Mutations in a helical minibinder against an OmpA/MotB domain protein

The target was an OmpA/MotB domain protein from Candidatus Accumulibacter, possibly one domain of a larger chain. Its site spanned helices and loops, with an aromatic, largely nonpolar patch bordered by charged residues.

Target sequence: MLFPRLPPPLCLACVLVLSACATTDKAPPGDSGQAAAAREQPSRVPATPVRVGSAKAPTPFADDETRRVVYFAFGETMIDSESADILRQNAQKLKEDPQLVVTLVGHTDNLGSAAYNLAVADKRIEAVSDRLRSLGVPRSQIRRLPVGSEQSSKQACDSEACRRTMRRVELVYERR

The starting binder had 70 residues: DDEITKILDEILAIFLRIQKILKYLVEKEFPGNPKMKRYFFRQLKEIDRIFFKPMYIIHEKLHELRQAAQ

The predicted pose of the binder on its target:
């Protein structure tokens, strides 16, 4: 049942309100330059930027994958309220650090053709991406990777409990 | 590999092509009009829901039939 309800385009000589910009320039760079004491190990920590690792936090939720995975009900591509909370938290992390890039990895169960499952994965990624962008995440921090059923085809996933774990979008972080 | 799956994949390809054309038309007809774009893109998302959910059900039933026939 396709819905071809496109109104005629010609009667829209109406109002244009082109205001929508919430791009924040990045804050000043970190200013944590300080001399390090010389030590005996050559690769330990001789000077300044070698200690930067503790100033640059690990990627968000590295130790808790459940806070960077969004699950979908069978046949659904819409974000539910639990997923909205997860995405809000992830959007906050992305906005706080312009160097973070998230790859949205879309998975499905194995109950469709490969082509169909790729299309579903792509729609799920689109929903997550749209939500992150509506929360203020710049497009440049978001990448997409529709996998479809590639992972679920390699597993013996023959129960609904297992298939439910496959219907998801993972948020995989890296810093540029 | 069977004929039903091939037909379902053809239907999918046609639907996705129509959706691409519709998205293109919305962008061309409403440049700089975010209200109208939001409205029509929301309608296209609803059509996606109406299309994909029954397709999932059909694929699930085909899977069940194939397993029962084996």
């Amino acid at each position: 049942m396709l819905f071809p309800r496109l109104p005629p385009p010609l009667c829209l000589a109406c109002v244009l309100v082109l205001s929508a910009c919430a791009t924040t320039d990045k804050a000043p760079p970190g200013d944590s330059g300080q001399a390090a004491a010389a030590r005996e190990q050559p690769s330990r920590v001789p000077a300044t930027p070698v200690r930067v690792g503790s100033a640059k936090a690990p990627t968000p939720f590295a130790d808790d994958e459940t806070r960077r995975v969004v699950y979908f009900a069978f046949g659904e591509t819409m974000i539910d309220s639990e997923s909205a909370d997860i995405l809000r938290q992830n959007a906050q992390k992305l906005k706080e650090d312009p160097q973070l890039v998230v790859t949205l990895v879309g998975h499905t169960d194995n109950l469709g053709s490969a082509a169909y499952n790729l299309a579903v994965a792509d729609k799920r990624i689109e929903a997550v991406s749209d939500r992150l962008r509506s929360l203020g995440v710049p497009r440049s921090q978001i990448r997409r990777l529709p996998v479809g059923s590639e992972q679920s085809s390699k597993q013996a996933c023959d129960s609904e409990a297992c298939r439910r774990t496959m219907r998801r979008v993972e948020l995989v972080y890296e810093r540029r | 590999d069977d004929e039903i799956t091939k037909i379902l994949d053809e239907i999918l390809a046609i639907f996705l092509r129509i959706q691409k054309i519709l998205k293109y038309l919305v962008e061309k007809e409403f440049p700089g009009n975010p209200k109208m774009k939001r409205y029509f893109f929301r309608q296209l998302k609803e059509i996606d829901r109406i299309f994909f959910k029954p397709m999932y059900i059909i694929h699930e039933k085909l899977h069940e039939l194939r397993q029962a026939a084996q």

All structures and effects described here came from computational prediction, and real binding may differ.

Both binder helices met the target. The first lay against target A115, Y116 and A119, while the second covered F74, L111 and Y116 and formed salt bridges with E76, K123 and D130. Each candidate was made from the best design so far, the incumbent, and compared with it.

The first candidate changed F to N at position 15, a first-helix residue with no consistent target contact. Predicted affinity decreased sharply, and the binder could no longer be placed reliably. A small polar amide may have weakened the hydrophobic packing between the binder's own helices.

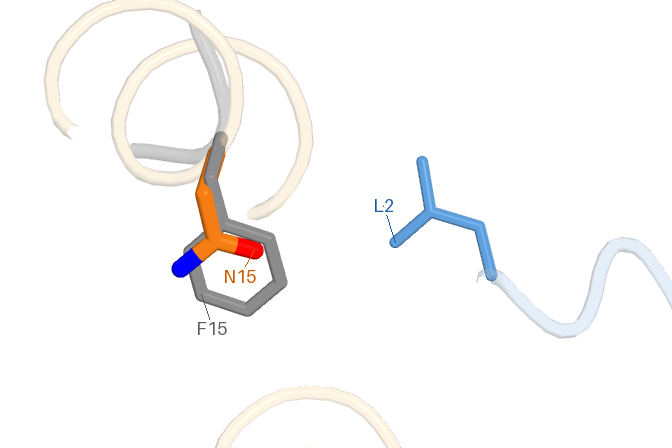
F to N at position 15, with the old side chain gray, the new one orange and target L2 blue. These views use one predicted model apiece and draw its polar contacts as dashes; the text counts only contacts that most of the models share.

The next combined D to V at position 9, F to Y at 30, M to Y at 55 and Y to I at 56. Binder D9 had hydrogen-bonded to target S113, M55 had touched Y116, and Y56 had lain against F74, G75, Y116 and V120; loop residue F30 had no regular partner. The set was predicted to be very harmful and gave no dependable complex. Losing the ring at 56 was a plausible cause, though not an isolated one.

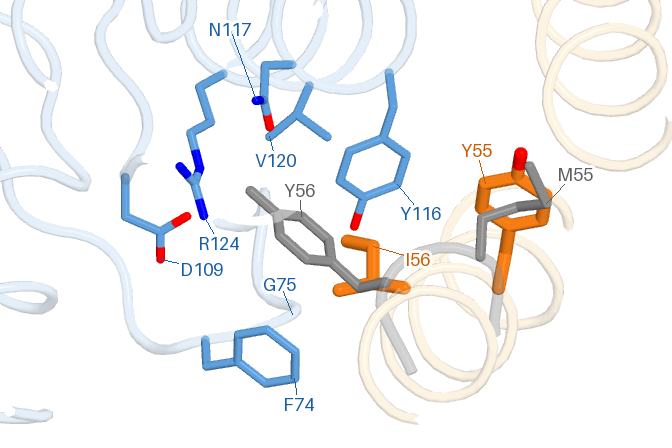
Y to I at position 56 and M to Y at 55, with target F74, G75 and Y116.

Another candidate carried D to Y at position 9, L to Y at 12, E to S at 29 and G to L at 32. Binder D9 had bonded to target S113 and L12 had rested on A115, Y116 and A119, while the other two lacked lasting contacts. It was far inferior by the score, with an uncertain placement. Two bulky tyrosines may have crowded the first helix's contact face.

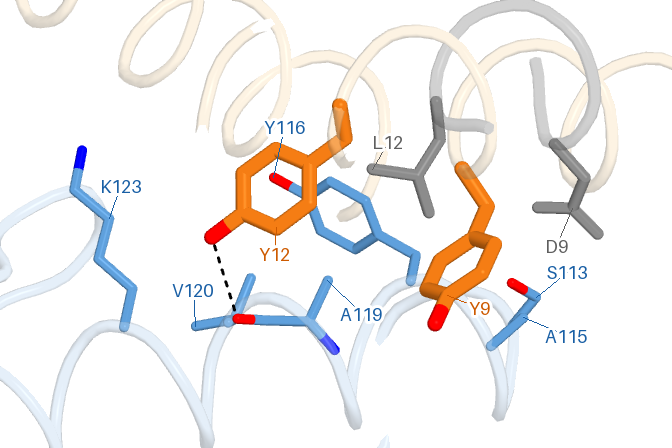
L to Y at position 12 and D to Y at 9, with target S113, A115, Y116 and A119.

Four mutations then came together in the second helix: F to Y at position 40, F to L at 52, E to Q at 60 and Q to K at 67. Binder F52 had covered target Y116, A119, V120 and K123, and E60 had touched F74; the others had no steady partners. Predicted affinity increased greatly, and this candidate became the incumbent, carrying all four forward.

In the shifted pose, binder L52 kept only its packing and backbone hydrogen bond with target Y116, and Q60 met L111, while Y40 and K67 still lacked steady contacts. Binder R49 gained a salt bridge to target E76, and K53 settled against F74. A smaller residue at 52 may have let the helix seat better, but no single mutation could be credited.

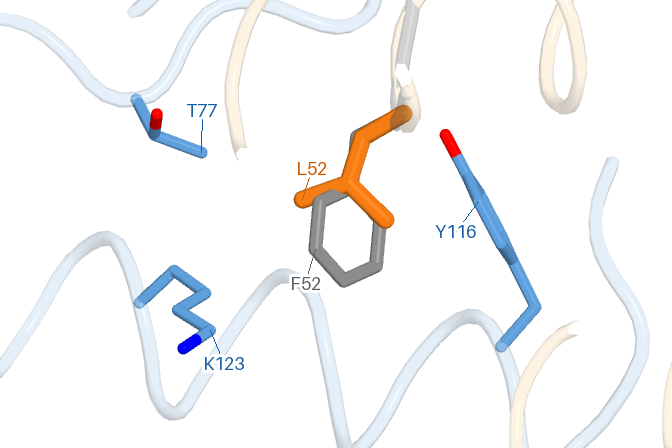
F to L at position 52, with target T77, Y116 and K123.

The mutation D to E at position 48 lengthened a second-helix acid that formed a salt bridge with target K123, close to the like-charged E126. The result was inferior by the score. The pose moved, yet glutamate kept the same partners, so the contacts did not explain the loss.

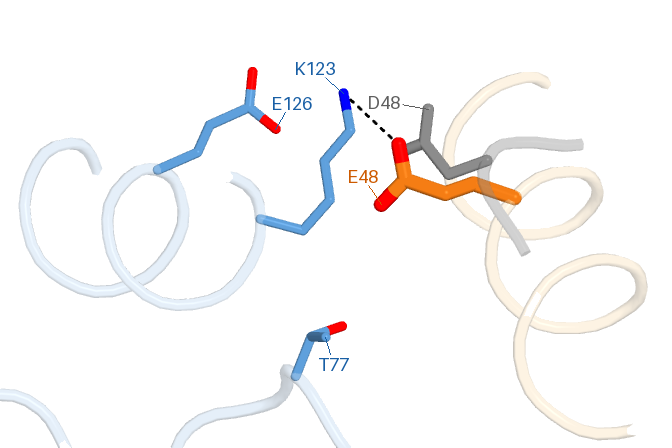
D to E at position 48, with target T77, K123 and E126.

Farther along that helix, H to I at position 59 replaced a ring lying on target G112, S113 and Y116. This was predicted to be strongly harmful, and no reliable pose emerged. Branched isoleucine probably fitted this surface less well than a flat ring.

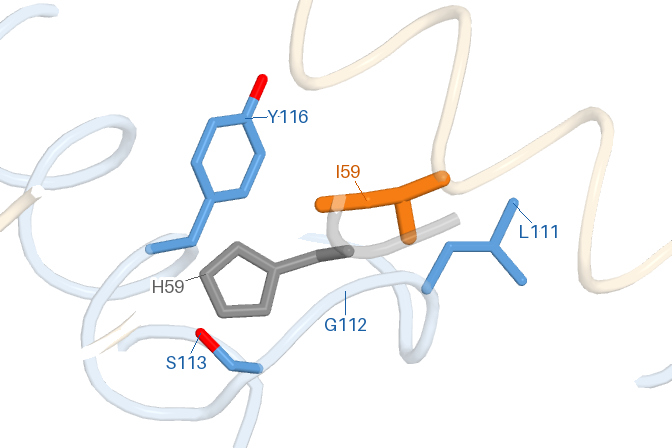
H to I at position 59, with target L111, G112, S113 and Y116.

The next candidate joined L to Y at position 12, Q to E at 43, E to I at 46 and I to E at 57. Binder L12 had contacted target Y116 and A119, and I57 had contacted F74, while Q43 and E46 only grazed T23 and M78, respectively. Predicted affinity decreased steeply, leaving the binding geometry unresolved. Both candidates with Y12 had now fared badly, although a new charge beside target F74 could also have been responsible here.

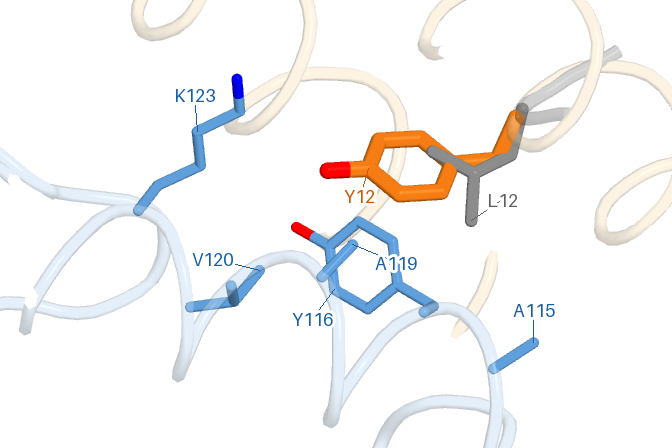
L to Y at position 12, with target A115, Y116 and A119.

With K to G at position 61, a second-helix side chain that had no stable target contact was removed. The change was predicted to be harmless but offered no gain, and the incumbent stayed. Glycine made no contact either, and a shift that separated binder D48 from target E126 brought no net benefit.

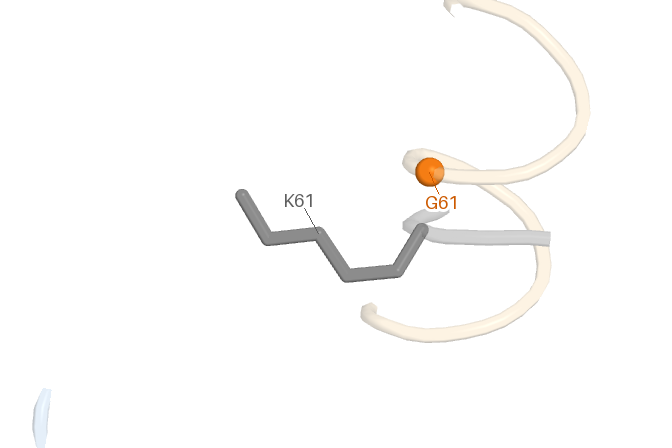
K to G at position 61, with no target residue near enough to draw.

In the first helix, I to W at position 18 enlarged another residue without a regular target partner. Predicted affinity decreased. Tryptophan found no partner, and binder R49 and K53 lost their packing against target E76 and F74. The large ring may have disturbed the arrangement of the helices.

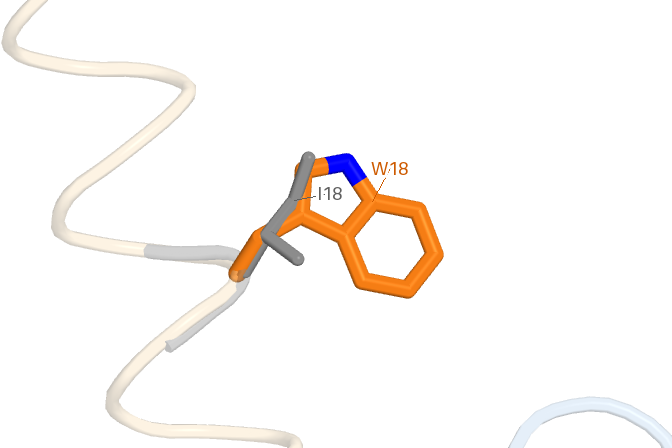
I to W at position 18, with no target residue within drawing range.

Nearby, L to Q at position 16 altered a residue that only brushed target A119 and K123. By the score, this candidate was far inferior. Glutamine still grazed A119, but the salt bridges from binder K23 to target E126 and from R49 to E76 disappeared. Leucine probably supported the binder's hydrophobic core and thereby positioned other side chains.

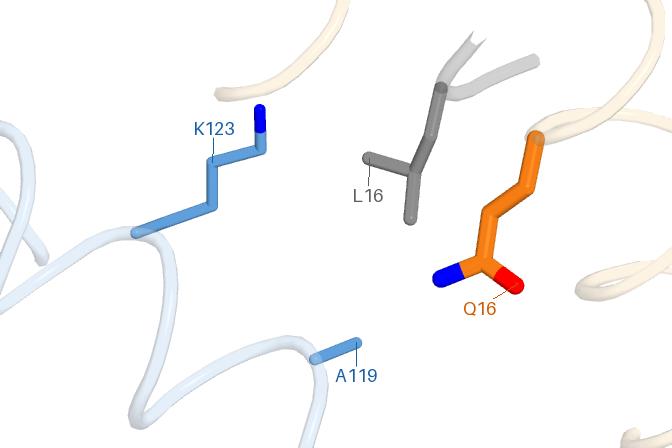
L to Q at position 16, with target A119 and K123.

The mutation D to A at position 48 removed the carboxylate paired with target K123. A large decrease in predicted affinity followed. Alanine still touched K123 without a salt bridge, and although binder K45 reached target E126, R49 lost E76 and K53 lost F74. Together with the milder loss from glutamate, this suggested that both charge and side-chain length mattered.

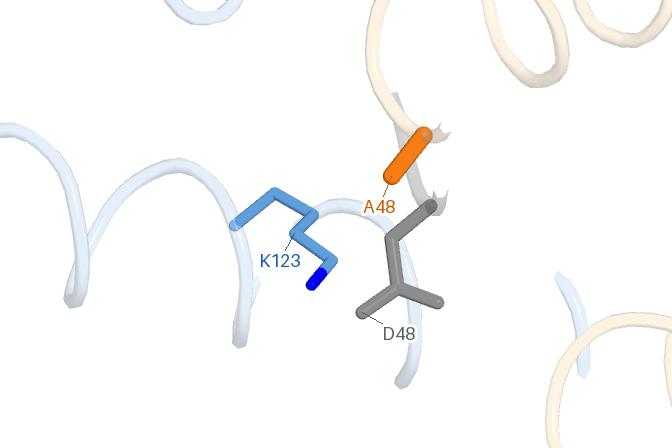
D to A at position 48, with target K123.

Next came Y to L at position 56. The incumbent's tyrosine lay among target F74, G75, D109, L111 and Y116, with a hydrogen bond to D109 and a backbone hydrogen bond with Y116. The mutation was predicted to be highly harmful. Leucine retained only packing against F74 and Y116, and the R49 contacts with target E76 and the K53 contact with F74 were lost. It apparently lacked the reach and polar tip this site favored.

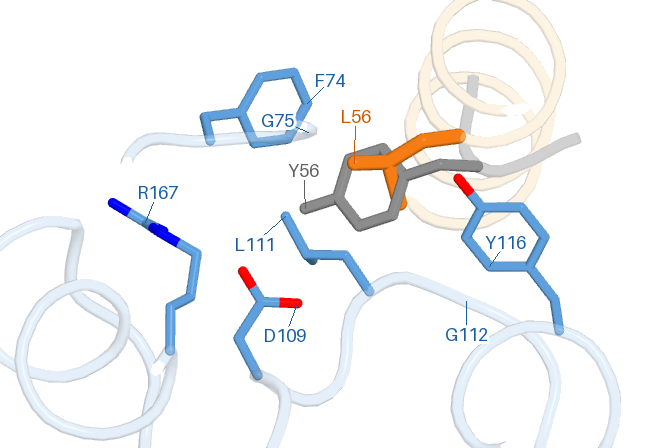
Y to L at position 56, with target F74, D109, L111 and Y116.

The mutation Y to Q at position 56 put an amide in place of that same ring between target F74, D109 and Y116. It proved far inferior by the score. Glutamine touched F74 and G75 and hydrogen-bonded with Y116, but missed D109 and L111. Binder Q60 gained target F74, while R49 and K53 suffered the same losses as with leucine. Hydrogen bonding alone seemed no substitute for a ring bearing a hydroxyl.

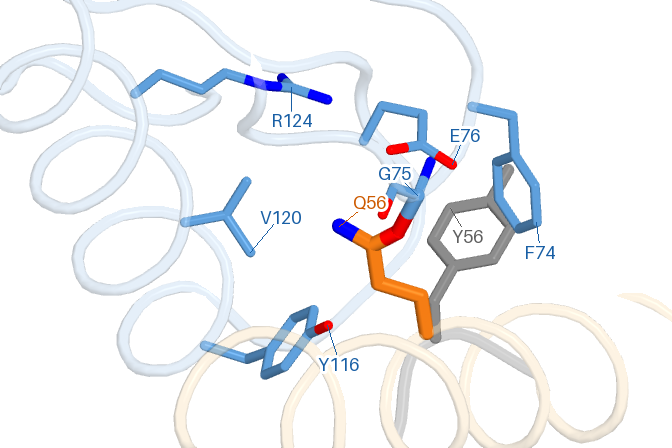
Y to Q at position 56, with target F74, G75, E76 and Y116.

In another candidate, Q to K at position 43 added a charge where the second helix had skimmed target T23. Predicted affinity was essentially unchanged, and the mutation was not kept. Lysine found no lasting partner, consistent with a peripheral position.

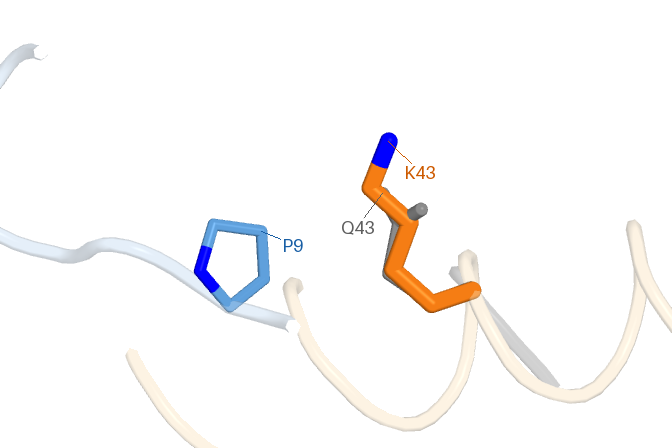
Q to K at position 43, with target P9.

The mutation H to F at position 59 replaced the imidazole resting on target G112, S113 and Y116. It was predicted to be helpful, and the candidate became the incumbent. Phenylalanine kept the same partners in an adjusted pose. Given the isoleucine result, this surface seemed to favor a flat ring, preferably a nonpolar one, over hydrophobicity alone.

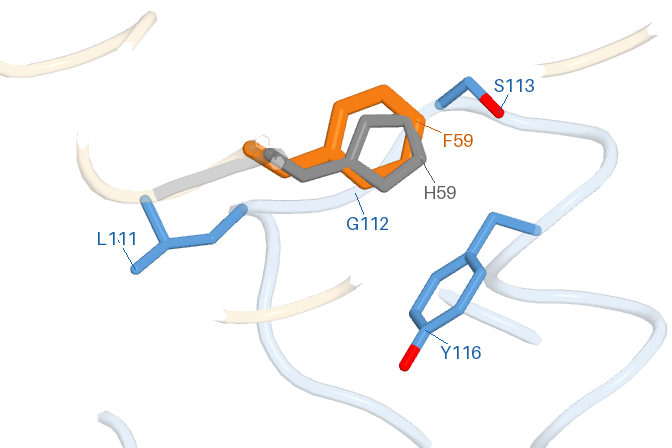
H to F at position 59, with target L111, G112, S113 and Y116.

That candidate was the best overall, far superior to the start by the score, with a confidently predicted interface. It carried Y40, L52, F59, Q60 and K67, and its Y40 now touched target L10.

Final sequence: DDEITKILDEILAIFLRIQKILKYLVEKEFPGNPKMKRYYFRQLKEIDRIFLKPMYIIFQKLHELRKAAQ

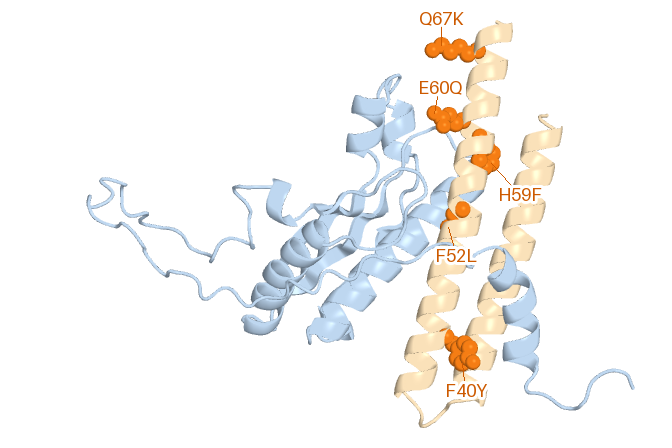
The final complex, with the target pale blue, the binder pale orange and side chains that differ from the start as orange spheres.

The predictions favored a binder that surrounded target Y116, with tyrosine at 56 reaching F74 and D109, phenylalanine at 59 lying over G112 and S113, and nonpolar side chains at 12, 52 and 55. Binder Q60 and H63 covered target L111, although Q60 and L52 were supported only as part of a group. At the charged border, the favored design paired a short acid at 48 with target K123, R49 and K53 with E76, K23 with E126, and K45 with D130. The predictions disfavored nonaromatic residues at 56 or 59, removing or lengthening the acid at 48, polar residues at 15 or 16, and added bulk at 18 or, less certainly, at 12.